# Mutating a minibinder against a Streptomyces single-stranded DNA-binding protein

The binder covers a patch of strands and adjoining loops on a single-stranded DNA-binding protein from an unclassified Streptomyces. Aromatic rings, small nonpolar side chains and threonines share this surface with several arginines.

Target sequence: MNDTQVTLVGFVATRIDFRETPSGPSARFRFAVTPRYLDRRTDTWTNGATSFYTVWARRSLAVNLAGSVSVGEPLVVHGRLRVRDDPADGERDRWFSADIEATAIGHDLNLGTAAFRRVVKTETPLMPNQKAAVV

Starting minibinder, 78 residues: PPDLSRLTEREVRQLFADVVLAGFRSAEQENTDRYMEALVAIHQFFRARGDEEMADDVRSSAEYFVARGGERYREDFQ

This is the structural model for those sequences.
């Protein structure tokens, strides 16, 4: 296996953008992660600059994500790292952009609780994140 | 609203990330006005520079705070 796999802990920064595509359901959101590193001078862990990642989910994960997760929620995201240099955003100031093709996503329970519900067979909704939620 | 005119794009992107994370971690809704005033300024910064993707990201993040006591700011992100 020649893919770079990563596990990131962070917060959902934007709405889940759910779409039906020719290859099946797809979901996309921005994910805010604050890296930590050891400061050798103080022998303590310190926070680095917060970075945004673009997280992609496909098929059943996309459907379950769109029905389960909202802006501001803490997540653990595991998946494949895809690095893009994206200077086409106009400015020469590079906000380094990296995509994660998620294979597993869960709530980070350090900050709250989550209720698990086992998926049953249903038709995939066309726009679940816009009609999501029992109101 | 904060004056961001002396900040670079990189500094404003960092401010956006810091404000969003501080707000997501906060249990107190009394600070919502402070977060929203910052986000409105950040949104305007990116709109003025023609960065529609960043402006949309800011608006999308702001929805969290609109639902948590910031409803009066909803139209400031259009």

At the start, the binder's helix 1 lies against target F11, T50, F52 and W95, while helix 3 meets target A13, T14, R15, R30, V71 and G72. All structures and binding effects here are computed, and none is measured. Each variant is made from the running best and compared with it.

## A17->E/D57->F

What happens when helix 1 gains an acid and helix 3 trades one for a ring? A17->E/D57->F underperforms badly in silico and is dropped. Binder A17 originally rests against target T50 and F52, while binder D57 touches target T14 and forms a salt bridge with target R30. The variant cannot be placed reliably, so contacts cannot show which mutation is responsible.

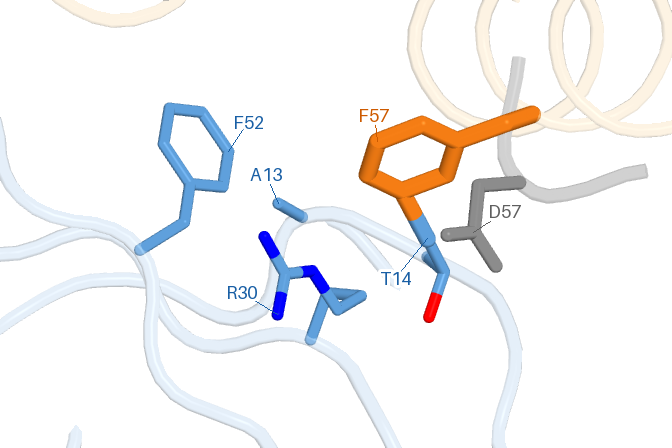
D57->F is shown with target A13, T14, R30 and F52, the old side chain in gray, the new in orange and target residues in blue. The close-ups each come from a single predicted structure, whose polar contacts are dashed; the description keeps to bonds found in a majority of the models.

## F24->Y/S60->V

How does adding a hydroxyl to helix 1 and removing one from helix 3 fare? F24->Y/S60->V is predicted to be strongly deleterious, so the starting design stays. Binder F24 sits among target F11, A13, V71 and G72, and binder S60 hydrogen-bonds to the backbone of target R15. No dependable complex emerges, but the tyrosine hydroxyl may suit that nonpolar patch poorly, and valine's side chain cannot hydrogen-bond.

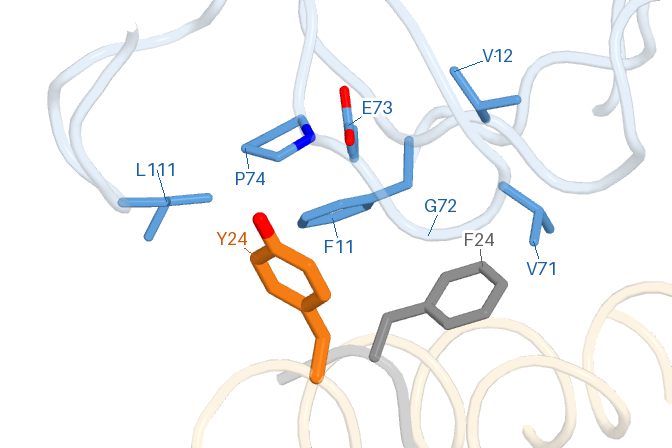
F24->Y is shown with target F11, V12, V71 and G72.

## E9->A/F24->M

What if helix 1 loses an acid and swaps a ring for methionine? E9->A/F24->M comes out ahead in the prediction and becomes the running best. Binder M24 keeps contact with target F11, A13 and G72, and binder A9 grazes target D93, where glutamate had no stable partner. Binder V20 now meets target A13 and binder R49 pairs with target D89, although binder R13 approaches the like-charged target R30. Flexible methionine may let the helix settle better, but neither mutation is tested alone.

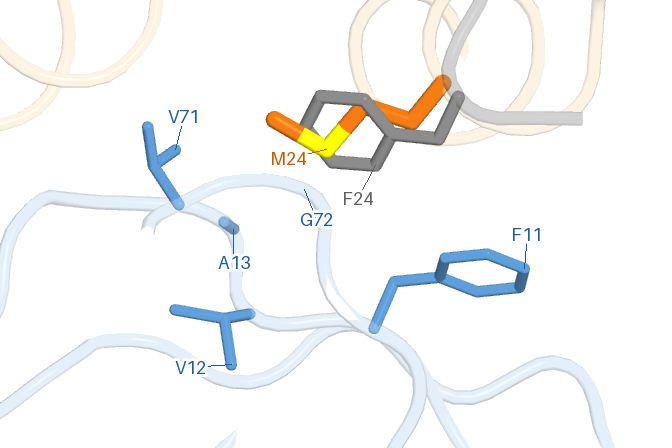
F24->M is shown with target F11, A13, V71 and G72.

## L21->A

What does shortening a leucine on helix 1 do? L21->A is predicted to be beneficial and is carried forward. Leucine touches target F11 and T50, whereas alanine reaches only T50. Binder R25 also leaves target F11, while binder D18 gains a hydrogen bond to the backbone of target T50. Less bulk may allow a closer approach to that loop.

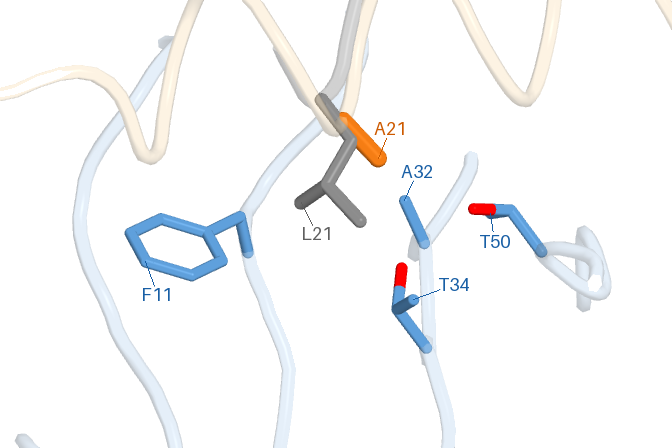
L21->A is shown with target F11, A32, T34 and T50.

## F16->Y/A21->G

How does helix 1 respond to an extra hydroxyl and one less methyl? F16->Y/A21->G outperforms the running best in silico and replaces it. Binder Y16 preserves the aromatic contact with target F52, and binder G21 only brushes target T34 and T50. Binder V20 gains target F52, and binder R25 gains target T34. Binder D18 loses a hydrogen bond to target T50 but still bonds to its backbone. Glycine may make room for its neighbours, though its contribution cannot be separated from tyrosine's.

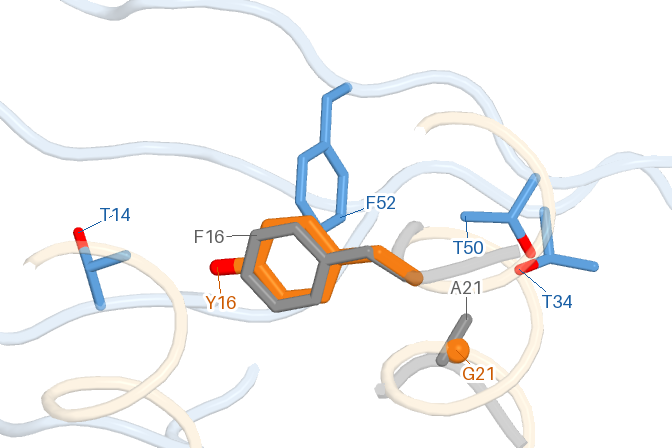
F16->Y/A21->G is shown with target T14, T34, T50 and F52.

## A55->L/Y64->H

What follows from a larger aliphatic residue and a smaller ring on helix 3? A55->L/Y64->H is predicted to be neutral and is not kept. Binder position 55 stays off the interface, and histidine covers target V71 and G72 as tyrosine does, suggesting that either ring serves. Binder R25 loses target T34 and binder D57 loses a salt bridge to target R28, without evident net cost.

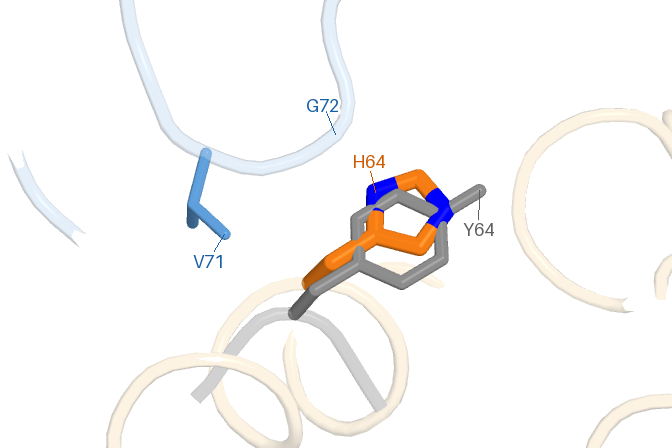
Y64->H is shown with target V71 and G72.

## R49->M/D57->M

What if methionines replace charges on helices 2 and 3? R49->M/D57->M comes out level in the prediction, leaving the running best unchanged. Binder R49 has no lasting contact in the running best, nor does its replacement. Binder M57 gives up salt bridges to target R28 and R30 and instead lies against target T14, R30 and F52. This packing may compensate, as may new contacts from binder E53 to target R30 and binder M54 to target W95.

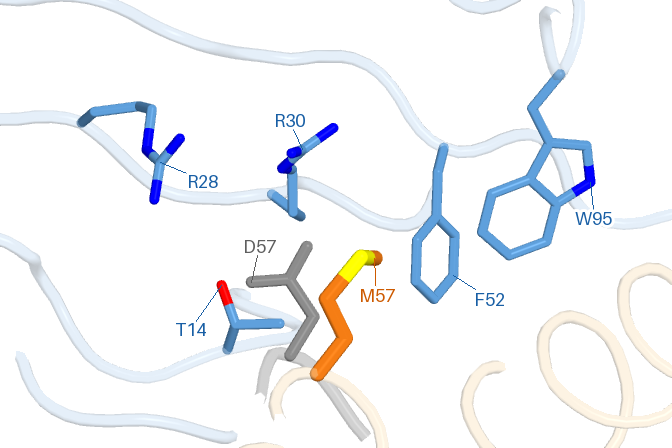
D57->M is shown with target T14, R28, R30 and F52.

## Q14->E/A17->L

How do an acid and a leucine fare on helix 1? Q14->E/A17->L is predicted to be harmful and is discarded. Binder Q14 hydrogen-bonds to the backbone of target T50, a bond that glutamate fails to keep, perhaps because it lacks the amide donor. Binder L17 adds target S51 to alanine's contacts with target T50 and F52. The lost bond may outweigh the extra packing.

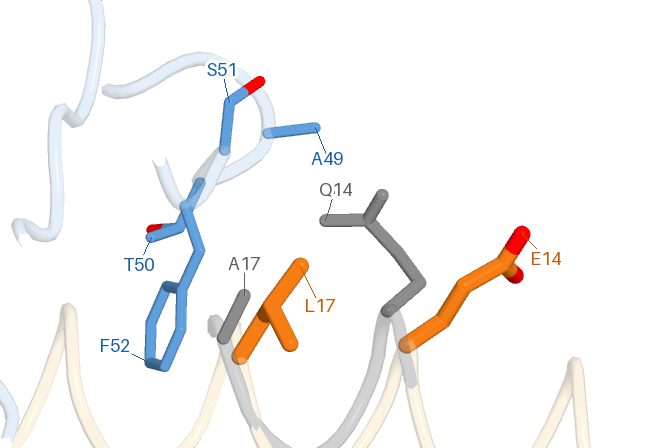
Q14->E/A17->L is shown with target A49, T50, S51 and F52.

## E30->R

What does reversing a charge in a binder loop do? E30->R is predicted to be harmless but is not adopted. Neither side chain holds a contact with the target, which probably explains the indifference.

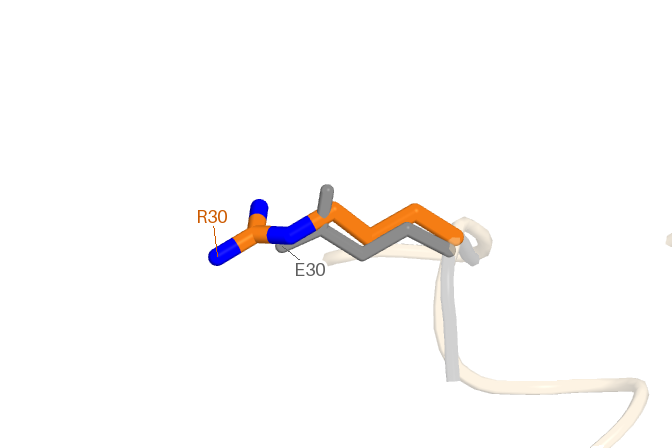
E30->R is shown, with no target residue near enough to draw.

## Y16->M/V20->Y

What happens when a tyrosine moves one turn along helix 1? Y16->M/V20->Y comes out far behind in the prediction and is rejected. Binder M16 still touches target F52. Binder Y20 retains valine's contacts with target A13 and F52, adds target V12 and A32, and hydrogen-bonds to the V12 backbone. However, binder M24 loses target A13 and binder R25 loses its packing against target T34. The bulky ring may displace its neighbours, or the ring at position 16 may be missed.

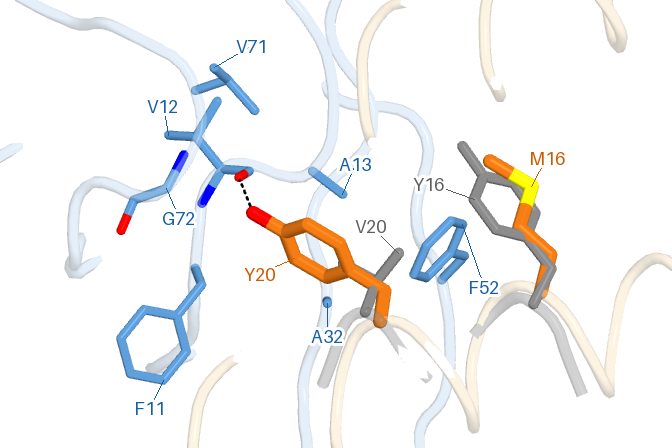
Y16->M/V20->Y is shown with target V12, A13, A32 and F52.

## D51->Y

How does an aromatic ring fare in place of a loop aspartate? D51->Y performs on a par with the running best in silico and is not retained. Aspartate has no regular partner, whereas tyrosine lies against target A88, D89 and W95 and hydrogen-bonds to target D93. Binder R13 also bonds to the backbone of target F96. The contacts do not explain why this larger interface brings no gain.

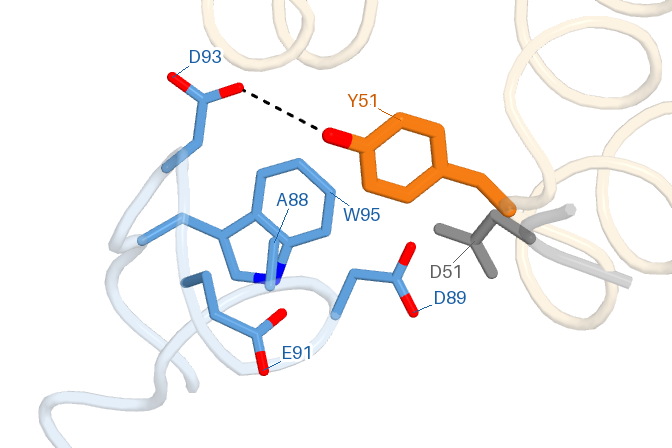
D51->Y is shown with target A88, D89, D93 and W95.

## E28->D

What comes of shortening an acid in a binder loop? The prediction for E28->D is neutral, and the running best stands. The charge is conserved, and neither residue engages the target consistently.

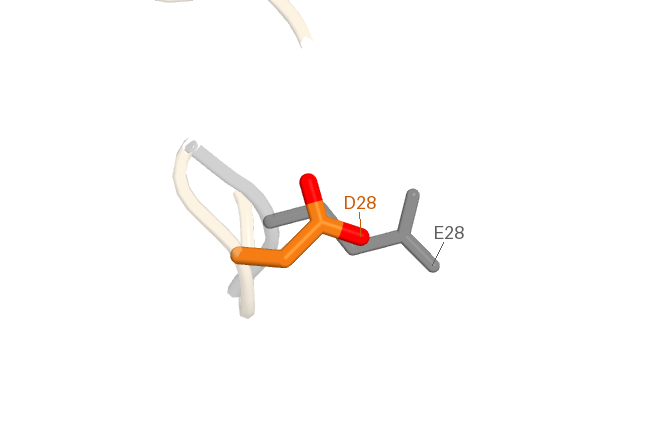
E28->D is shown, with no target residue within drawing range.

## R25->Q

What if an amide replaces an arginine on helix 1? R25->Q comes out about even in the prediction and is set aside. Binder R25 touches target F11, T34 and N47 and hydrogen-bonds to T34, but sits near the positive target R36. Glutamate keeps only the packing against target F11 and T34. Relief from repulsion may offset what is lost.

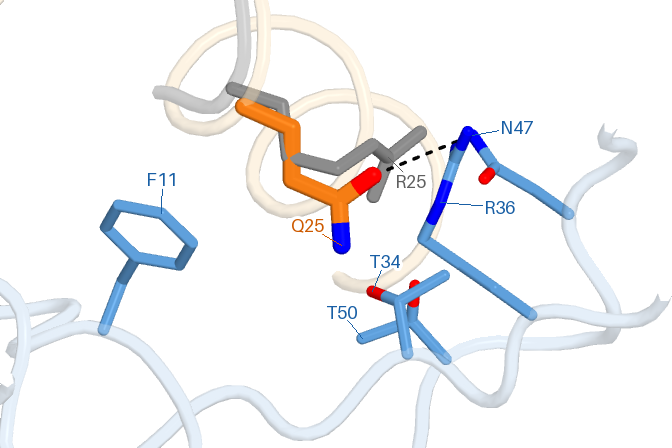
R25->Q is shown with target F11, T34, R36 and N47.

## G21->A/R25->L

How does a more hydrophobic helix 1 perform? G21->A/R25->L underperforms in silico and is dropped. Binder A21 rests on target T50, which glycine only skims, while binder L25 keeps target F11 but loses target T34 and N47. Either the restored methyl or the loss of a polar side chain could be responsible.

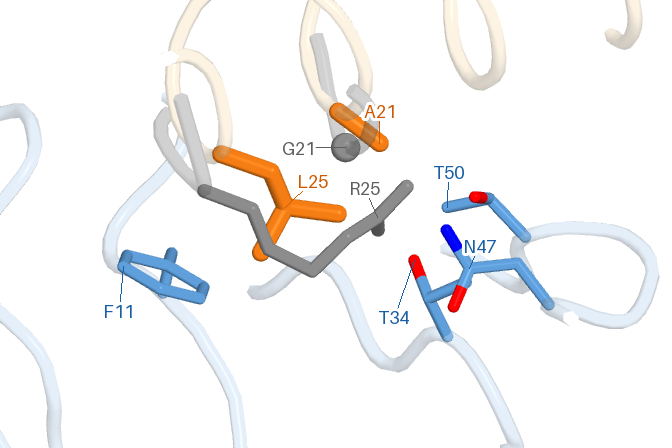
G21->A/R25->L is shown with target F11, T34, N47 and T50.

## D51->N/D56->S

What does removing acids from a loop and helix 3 do? D51->N/D56->S is predicted to be neutral and is not carried forward. Binder N51 comes just within reach of target D89, and binder S56 loses aspartate's faint contact with target R15. Both contacts seem too marginal to matter.

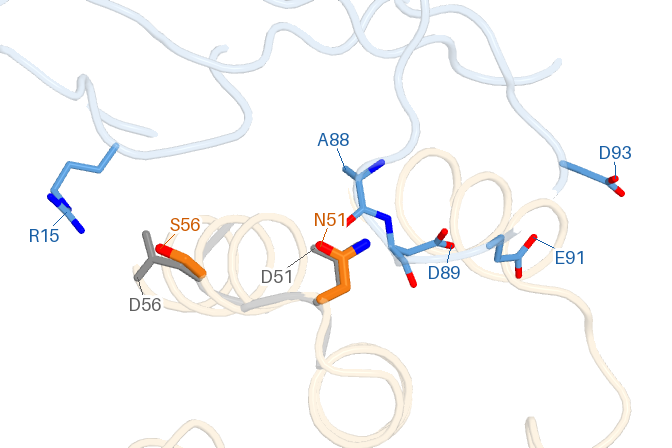
D51->N/D56->S is shown with target R15, A88, D89 and D93.

## R13->K/D18->Y

What happens when helix 1 takes a different base and trades an acid for a ring? R13->K/D18->Y is predicted to be deleterious, so the running best remains. Binder K13 exchanges arginine's packing against target W95 for a hydrogen bond to the backbone of target D93. Binder Y18 loses aspartate's bond to the backbone of target T50, and binder Q14 loses its own. Weaker anchoring at target T50 or W95 is a plausible cause.

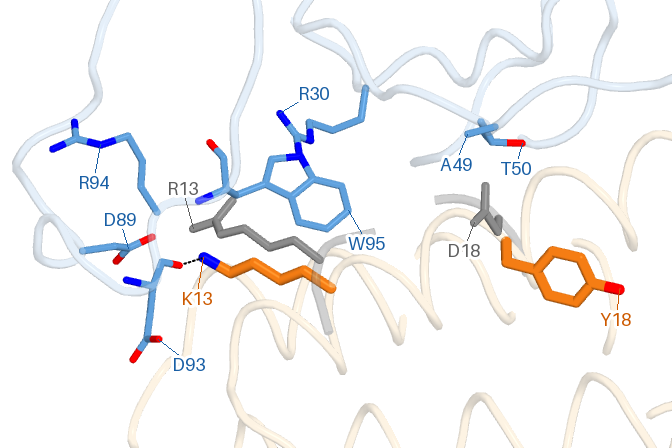
R13->K/D18->Y is shown with target R30, T50, D93 and W95.

## A17->K/D56->E

How do longer, charged side chains fare on helices 1 and 3? A17->K/D56->E ties with the running best in silico and is not kept. Binder K17 touches target T50 and F52 as alanine does, so this position can accept length. Binder E56 turns a glancing contact with target R15 into a salt bridge, and binder E53 pairs with target R30. These gains may be cancelled as binder R25 loses target T34 and binder D57 loses target R28.

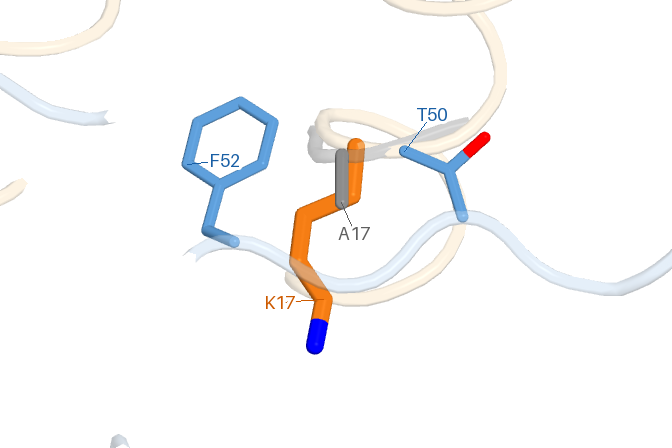
A17->K is shown with target T50 and F52.

## R10->Y/R25->E

What if a ring and an acid replace arginines on helix 1? R10->Y/R25->E is predicted to be harmless, with no gain to carry forward. Binder Y10 lies against target W95, as arginine does. Binder E25 keeps target F11, loses target T34 and hydrogen-bonds to target N47, while removing the like charge near target R36. These changes may balance out.

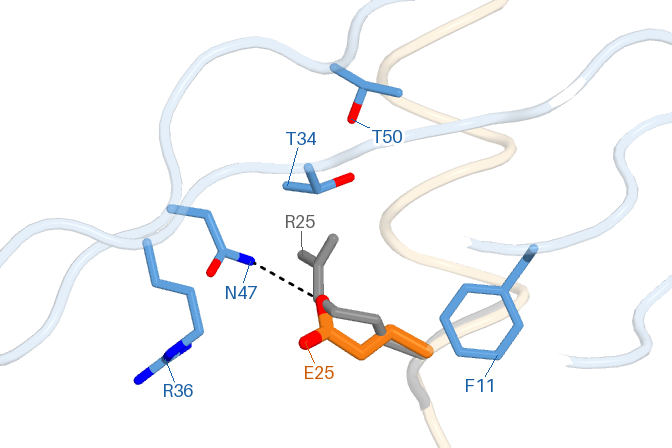
R25->E is shown with target F11, T34, R36 and N47.

## Y16->I/G21->A

What do a branched side chain and an added methyl do to helix 1? Y16->I/G21->A is predicted to be very harmful and is discarded. In the running best, binder Y16 meets target F52, and binder G21 skims target T34 and T50. The variant has no trustworthy placement. Because an earlier running best accommodates A21, losing the ring is the likelier cause, though this is not isolated.

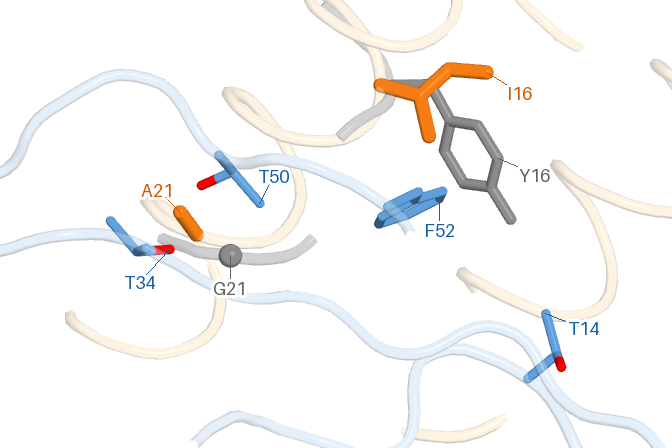
Y16->I/G21->A is laid onto the earlier design's pose, with target T14, T34, T50 and F52.

## What this target wants from a binder

The overall best carries E9->A/F16->Y/L21->G/F24->M. It comes out far ahead of the start in the prediction, with a confidently modelled interface.

Final sequence: PPDLSRLTAREVRQLYADVVGAGMRSAEQENTDRYMEALVAIHQFFRARGDEEMADDVRSSAEYFVARGGERYREDFQ

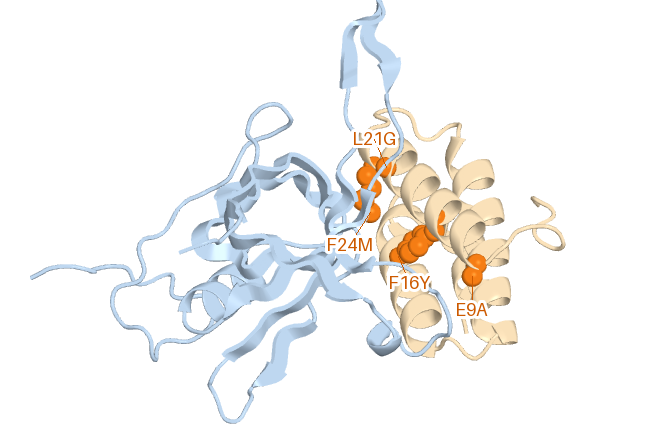
The whole final complex is shown with the target in pale blue, the binder in pale orange and side chains that differ from the start as orange spheres.

The predictions favor a closely fitting, largely nonpolar face on helix 1. It has an aromatic ring at binder position 16 against target F52, a compact valine at 20 against target A13 and F52, a very small residue at 21, and methionine at 24 beside target F11. Only the benefit of trimming leucine 21 to alanine is isolated; the other preferences are inferred from paired mutations.

Around this core, the favored design keeps binder Q14 and D18 bonded to the backbone of target T50, and binder R10 and R13 against target W95. On helix 3, S60 and S61 bond to the target backbone, D57 and E63 pair with target arginines, and a ring at 64 covers target V71 and G72. There is some latitude: binder position 25 accepts arginine, glutamine or glutamate, and methionine at 57 is tolerated in a paired variant.

The predictions disfavor variants that remove the ring at binder position 16, enlarge 20 or give up the backbone bonds to target T50, as well as the pairs A17->E/D57->F, F24->Y/S60->V and G21->A/R25->L. The loop mutations tried bring no predicted gain, even when they add contacts, so fit along the helices appears to matter more than a wider interface.